The starting design is a 63-residue minibinder whose three helices lie against a loop-rich surface of its target, a histidine phosphatase family protein from Bacillota.

Target sequence: MGRLFLVRHAKPLIDPTRHPSEWDLDPAGEPLLDQFAGLPHWASAHRIVSSREPKAFKTADRIARRHHPPPPETVSALGELHKGSLVPNHAEVVARLFRFPDEPAADGWETASAALARFADAVSRLIQSAQGRDLIAVSHGIVLSLYLSRLRGESRVDSADWARIRMPDYCAVDTTTLRLVQPFGAW

Starting binder sequence: MEDEIPTFEEMDEASKAFLELRKRYKEYKKESKNGDKKFAAAIPAAFNSSLSPKEQRAIQQIV

This is the structural model for those sequences.
């Protein structure tokens, strides 16, 4: 039975001189990332994929280096919900996008429905191409929360659940049933 | 345990502080014809060392 491991990237280094999408991994997070990458269940992965953002790709690369699967590939549809202008009320805006998934929560922002649609489509294609083999997909907090809420049949994401996902963290989905078999926070 | 999950209010306060610093950096860069690349390269380390783990997590939620 195949497993899809959905991973939130490791802790990024905050850089006020660059857009958050360009942030690199925080060297202070290396010990925790080493422990995470050492988890034995990564060894069965057929493919490791990530979004194009450096923090996601480098998280995937660290797992790949420990377990010798093929190098990570990028899949742009695994990207975070696209944020237009950065906003000072970010958590409030995130709560709004979960509550009103068909509306941009702020000017220029991708809707939750659009982000979920592209993410779910990409995951579906990855699962199908894997033919029952294990997958690791490294992505981001908002889009992962949307996907899990959909798998659970929930009408809305509980924004507190989004806030609780650690960096790094993983959950596991059975690729045959699309059931969550390991929630975030268990490692 | 000292590093807790920040409240939504704490996350928004951190977002405001981050955006204000980013705004000031952009103004500095705009007013400087050549910009000090050595100064700019030091900003991430200096800023992160000024934050508690909880404050870091609050800002890191924006990614």

Helix 1 reaches from the target's Leu86 to Glu92 stretch across to the loop around target Pro16. Helix 2 rests on that same loop, and helix 3 meets target Pro12, Trp23, Trp162 and their neighbours. All structures here are computed, and every statement about binding comes from a prediction of the interface, not a measurement. Each trial makes substitutions in the incumbent, the best design so far, and is compared with it.

Q: Binder Phe18 lies against target Ile14, Pro16 and Trp23. Is F18W predicted to be favourable or unfavourable for binding?

A: Neither; it looks neutral, and the starting design stays. The larger ring keeps those partners and also reaches target Pro20 and Leu86, but the added contact brings no clear predicted benefit.

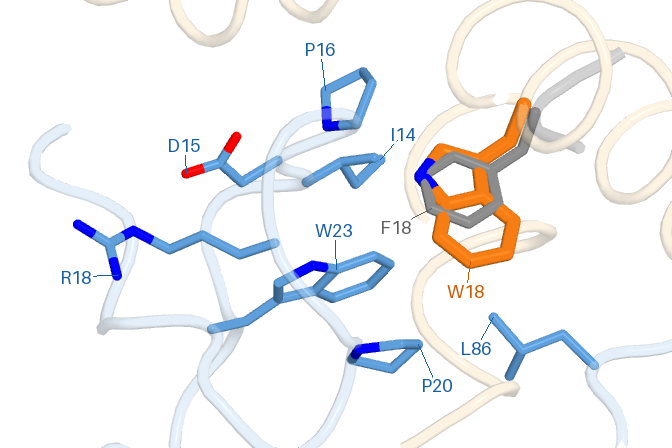
F18W, with the old side chain gray, the new one orange and target residues blue, including Ile14, Pro16, Pro20, Trp23 and Leu86. Here and below, any dashes link polar atoms that lie close in one sampled model; the text goes by what most predictions agree on, which may be fewer bonds.

Q: Binder Ala40 grazes target Thr17, while binder Gln60 sits among target Lys11, Pro12, Ile14 and Met167 and hydrogen-bonds to the Pro12 backbone. Is A40G/Q60E worth pursuing for binding?

A: No, it is predicted to bind worse. The glycine makes no lasting contact. The glutamate forms a salt bridge with target Lys11 but loses the backbone bond, having no amide hydrogen to donate. Either that loss or a loosening of helix 2 by glycine could be responsible.

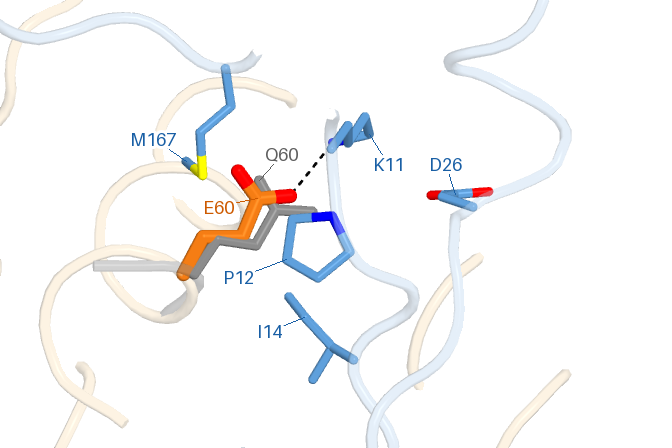
Q60E beside target Lys11, Pro12, Ile14 and Met167.

Q: Binder Pro44 touches target Leu13 and Asp15, and binder Gln60 bonds to target Pro12. What is the binding consequence of P44M/Q60E?

A: Reduced binding is predicted. The methionine lies along target Ile14, Asp15 and Pro16, while neighbouring binder Ile43 loses its packing. The glutamate again trades the backbone bond for a salt bridge, making it a shared suspect, though it is not tested alone.

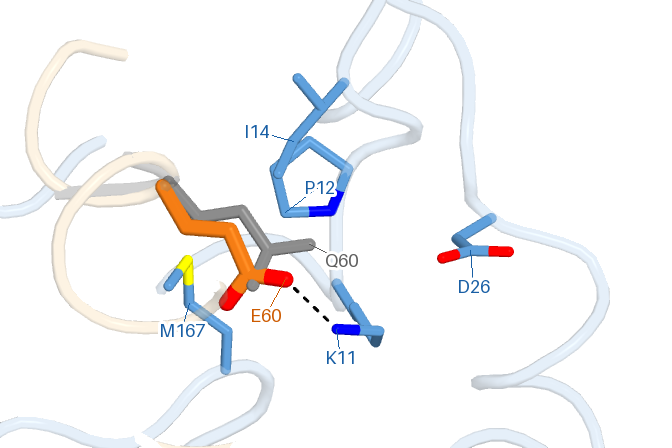
Q60E with target Lys11, Pro12, Asp26 and Met167 around it.

Q: Binder Arg22, in helix 1, hydrogen-bonds to the backbone of target Arg18 and leans on target Leu86. Is R22L expected to increase affinity?

A: No; a decrease is expected. Leucine only brushes target Pro16 and Leu86. It probably lacks the reach needed here, and its side chain cannot form a hydrogen bond.

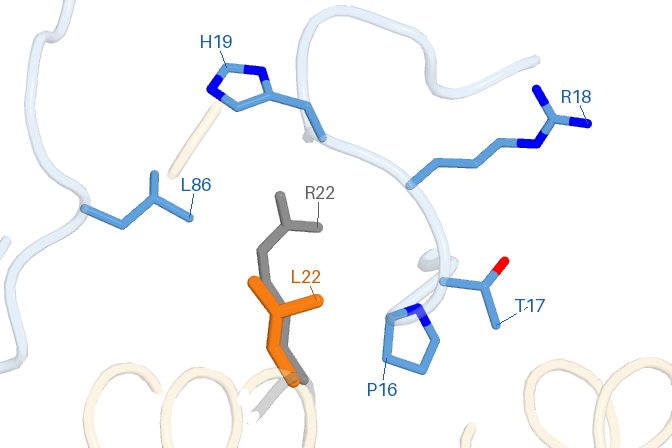
R22L near target Pro16, Arg18 and Leu86.

Q: Binder Phe8 nestles against target Ala91, Ser159 and Trp162, and binder Gln60 bonds to target Pro12. Does F8E/Q60R make this a weaker binder?

A: Yes, weaker in the prediction. The glutamate bonds to the backbone of target Glu92 but leaves target Ser159 and Trp162. The arginine loses the Pro12 bond and puts positive charge near target Lys11. Lost aromatic packing, the missing bond and repulsion may all contribute.

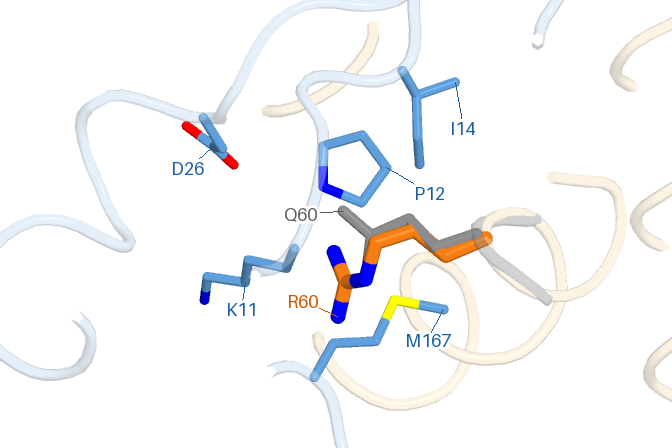
Q60R beside target Lys11, Pro12, Ile14 and Met167.

Q: Binder Arg22 contacts target Arg18 and Leu86, and binder Gln56, in helix 3, rests on target Ile14. Does R22Q/Q56D reduce affinity?

A: Yes, predicted affinity falls sharply. The new glutamine bonds to the backbone of target Pro16 instead of Arg18, and the aspartate leaves Ile14 for a salt bridge with target Lys11. Binder Arg57 also loses its bonds to the backbone of target Ala163 and Arg164. Together, the losses seem to outweigh the new pairings.

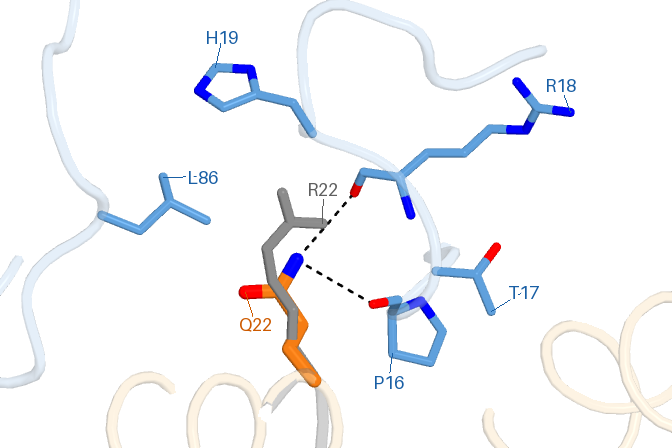
R22Q near target Pro16, Arg18 and Leu86.

Q: Binder Asp12 touches target Asn89 and Ala91 and bonds to the backbone of target His90 and Ala91, close to the like charge of target Glu92. Is D12N favourable or unfavourable?

A: Unfavourable for predicted binding. Asparagine keeps both backbone bonds and adds a hydrogen bond to Glu92, but no longer packs against Ala91. Aspartate's charge probably suits the exposed backbone NH groups at the start of this target helix well enough to offset any repulsion.

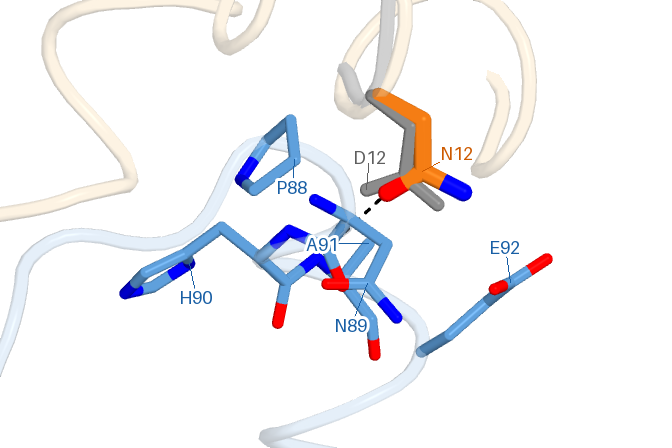
D12N beside target Asn89, His90, Ala91 and Glu92.

Q: Binder Arg22 spans the gap to target Arg18 and Leu86. Is R22D worth pursuing?

A: No, modelled binding is worse. Aspartate scarcely reaches target Pro16 and Leu86, and the Arg18 backbone bond disappears. As with leucine and glutamine, this suggests a need for a long hydrogen-bond donor.

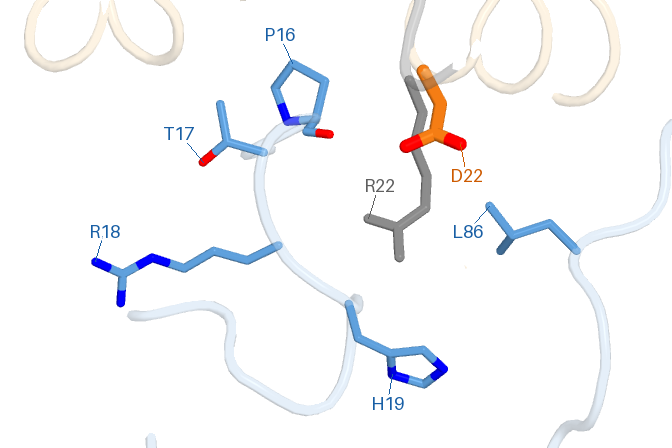
R22D near target Pro16, Arg18 and Leu86.

Q: Binder Ile43, in helix 2, covers target Pro16 and Thr17. What does I43T mean for binding?

A: Predicted binding is reduced. The smaller, more polar threonine makes no persistent target contact, so lost nonpolar packing is the likely cost.

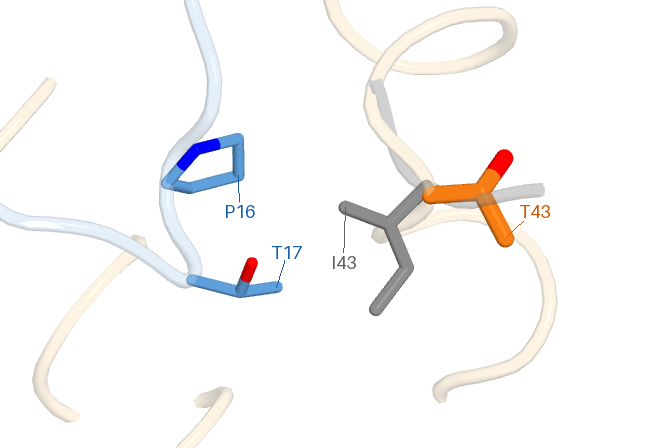
I43T opposite target Pro16 and Thr17.

Q: Binder Ser15 touches target Pro88, and binder Phe18 meets target Ile14, Pro16 and Trp23. Is S15G/F18Y expected to increase affinity?

A: No; it is expected to lower it. Tyrosine adds contact with target Pro20 and a bond to the backbone of target Arg18, while glycine all but loses Pro88. Glycine may also destabilise helix 1, but the two effects cannot be separated here.

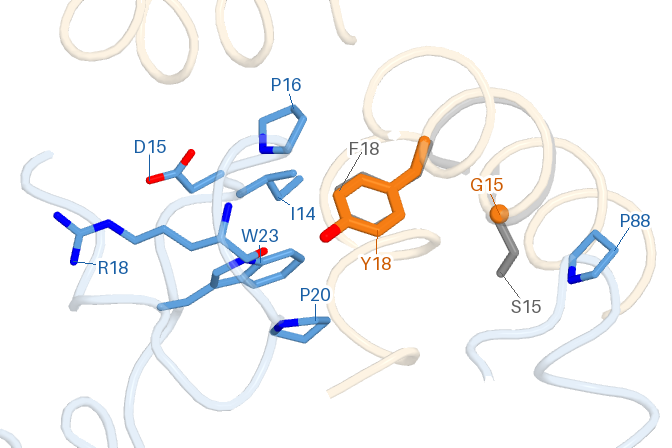
S15G/F18Y with target Ile14, Pro16, Arg18, Trp23 and Pro88.

Q: Binder Ile62, at the end of helix 3, contacts target Pro20, Trp23 and His90, and its backbone bonds to target Lys83. Does I62W make this a weaker binder?

A: No, a stronger one is predicted, and it becomes the incumbent. Tryptophan gives up Trp23, keeps the other contacts and extends to target Leu86 and Val87. Its broad ring probably fills this largely nonpolar space more fully.

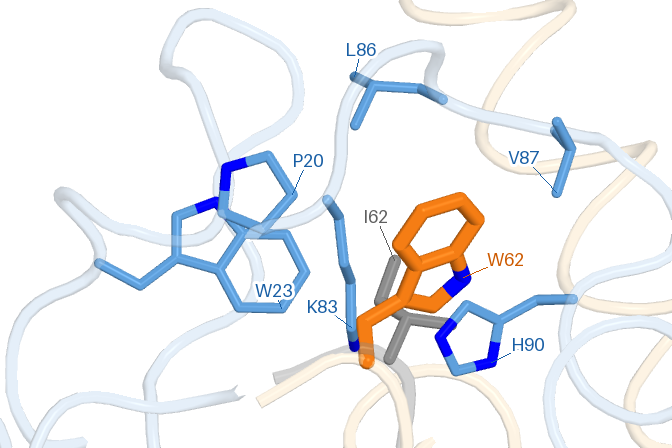
I62W among target Pro20, Trp23, Lys83, Leu86, Val87 and His90.

Q: With I62W in place, binder Pro44 touches target Leu13 and Asp15, and the binder's terminal Val63 sits among target His9, Pro12, Pro20, Trp23 and Lys55. Does P44A/V63T reduce affinity?

A: No, computed affinity increases, and both substitutions join I62W in the incumbent. Alanine keeps only the Asp15 contact. Threonine retains a bond from its backbone to target Arg8, loses Pro20 and gains a hydrogen bond to His9. Its hydroxyl may suit this partly polar pocket, and alanine may steady helix 2, but neither can take sole credit.

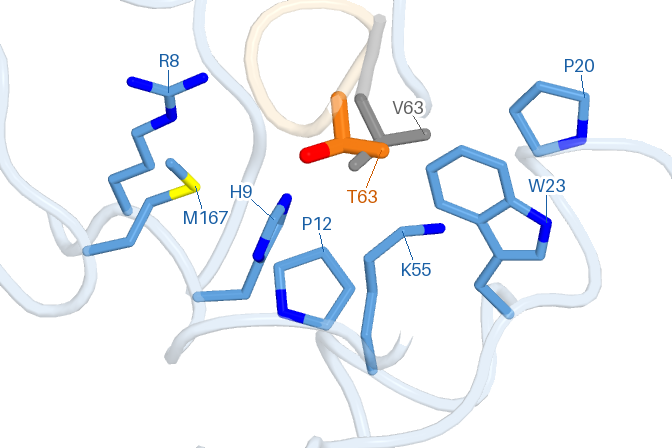
V63T among target Arg8, His9, Pro12, Trp23 and Lys55.

Q: Binder Phe18 still lies on target Ile14, Pro16 and Trp23, and binder Asn48 bonds to the Ile14 backbone. Is F18Y/N48R favourable or unfavourable?

A: Neither; predicted binding is about the same, and the incumbent stays. Tyrosine bonds to the backbone of target Asp15 and Arg18, while arginine keeps the Ile14 bond and lies along target Leu13 and Ile14. Binder Trp62 loses packing against target Lys83 and Leu86, which may offset these gains.

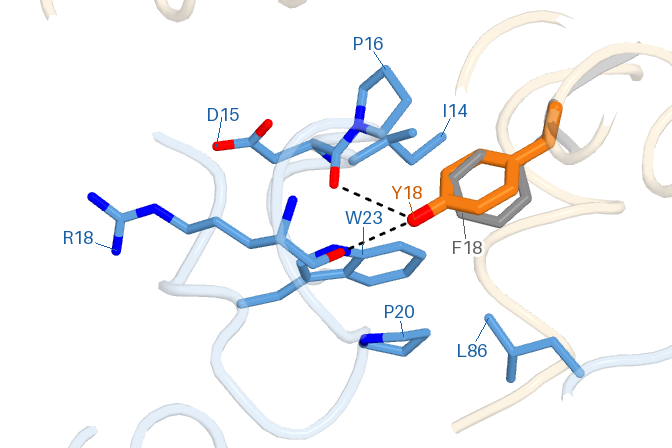
F18Y beside target Asp15, Pro16, Arg18 and Trp23.

Q: Binder Phe18 and Gln60 both touch target Ile14, and Gln60 holds the backbone of target Pro12. Is F18Y/Q60Y worth pursuing?

A: No, it is predicted to bind far worse. Binder Tyr18 makes the same backbone bonds as before, while binder Tyr60 keeps the glutamine's neighbours but loses the Pro12 bond. Binder Asp12 also loses a bond to the backbone of target Glu92. Since F18Y is tolerated alongside N48R, Q60Y is the likelier cause.

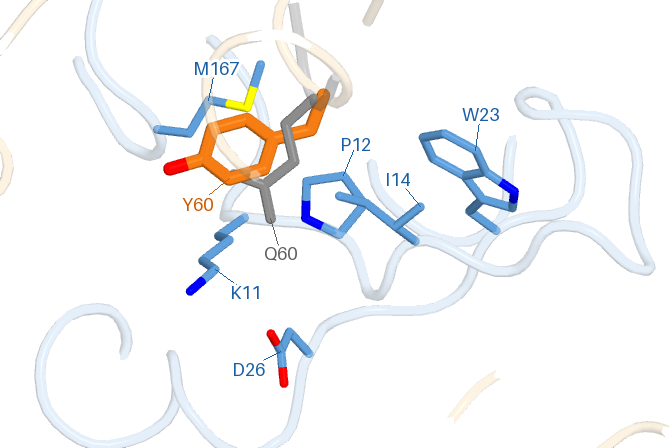
Q60Y among target Lys11, Pro12, Ile14, Trp23 and Met167.

Q: Binder Thr7, just before helix 1, has no lasting contact with the target. What is the binding consequence of T7S?

A: Predicted binding is essentially unaltered, and the substitution is not kept. Serine also stays clear of the target, which probably explains why this conservative change matters so little.

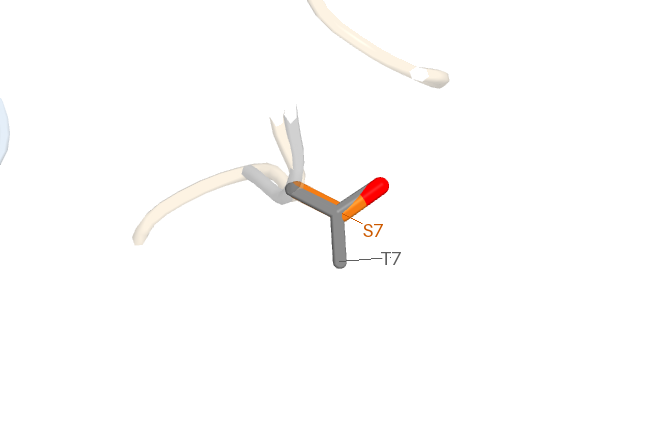
T7S, with no target residue near enough to be drawn.

Q: Binder Gln61 rests against target Trp162 and bonds to its backbone. Is Q61M expected to increase affinity?

A: No; little change is expected, so the incumbent stands. Methionine loses the bond but touches both Trp162 and target Ala163. The extra packing may compensate.

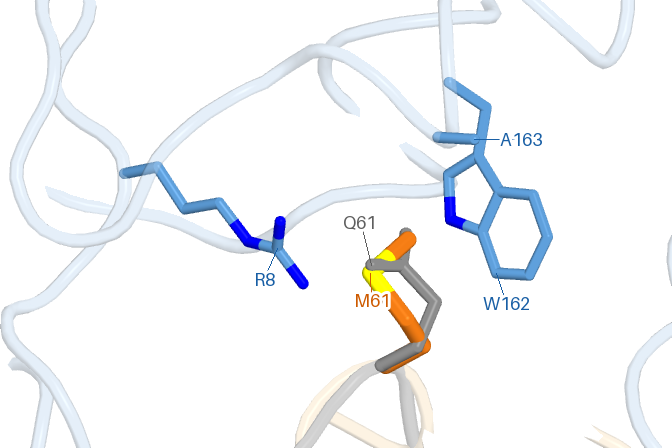
Q61M near target Arg8, Trp162 and Ala163.

Q: Binder Ile5, in the opening loop, touches target Ala163 and Arg164, and binder Gln60 bonds to target Pro12. Does I5P/Q60Y make this a weaker binder?

A: Yes, much weaker in the prediction. Proline keeps the isoleucine's partners. Tyrosine again lacks the Pro12 bond, though its backbone bonds to target Arg8. Binder Phe8 also parts from target Trp162, and binder Asp12 from the backbone of target Glu92. Another large drop with Q60Y suggests that the ring fits poorly, although proline may contribute.

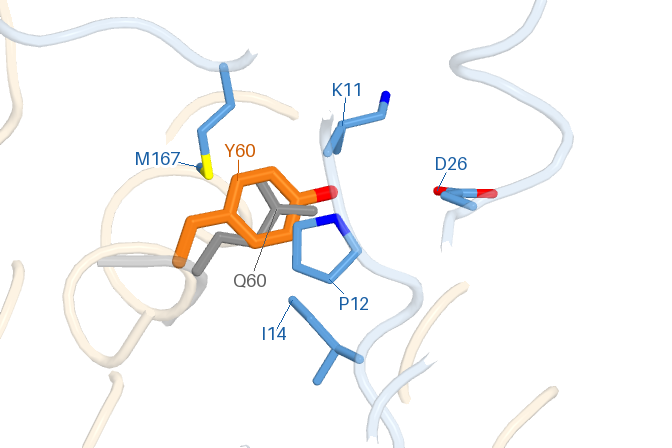
Q60Y beside target Lys11, Pro12, Ile14 and Met167.

Q: Which design is best overall?

A: The incumbent carrying P44A/I62W/V63T, which is predicted to bind far better than the starting design.

Final binder sequence: MEDEIPTFEEMDEASKAFLELRKRYKEYKKESKNGDKKFAAAIAAAFNSSLSPKEQRAIQQWT

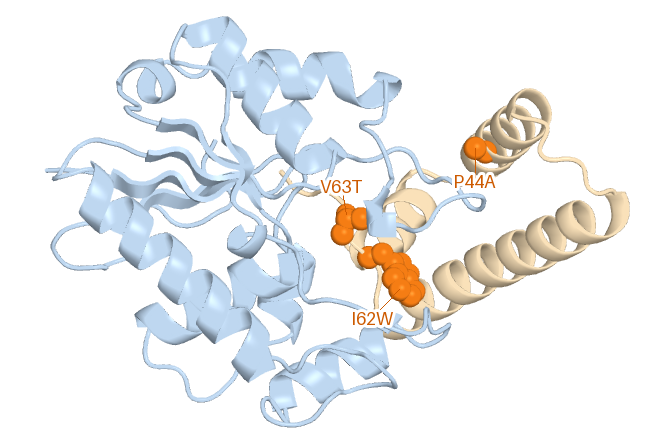
The whole final complex, with the target pale blue, the binder pale orange and the side chains that differ from the start as orange spheres.

Q: What does this target want from a binder?

A: The predictions favour hydrogen bonds to the target's exposed backbone, surrounded by nonpolar packing. On the binder, that means a negatively charged Asp12 facing target His90 and Ala91, a long Arg22 reaching target Arg18, and probably the amide of Gln60 at target Pro12. Every variant replacing Gln60 fares worse, though each also carries another substitution.

For packing, they favour a large aromatic at binder position 62 and, in the starting design, isoleucine over threonine at 43. Alanine at binder position 44 and threonine at 63 help as a pair. Binder Phe8 and Phe18 supply aromatic contact, with no evident gain from enlarging the latter, while T7S and Q61M are tolerated.

The predictions argue against shortening binder Arg22, neutralising binder Asp12 or putting a charge or bulky ring at position 60, and, less certainly, against glycine within the helices. No variant that gives up an existing contact for a salt bridge to target Lys11 comes out ahead.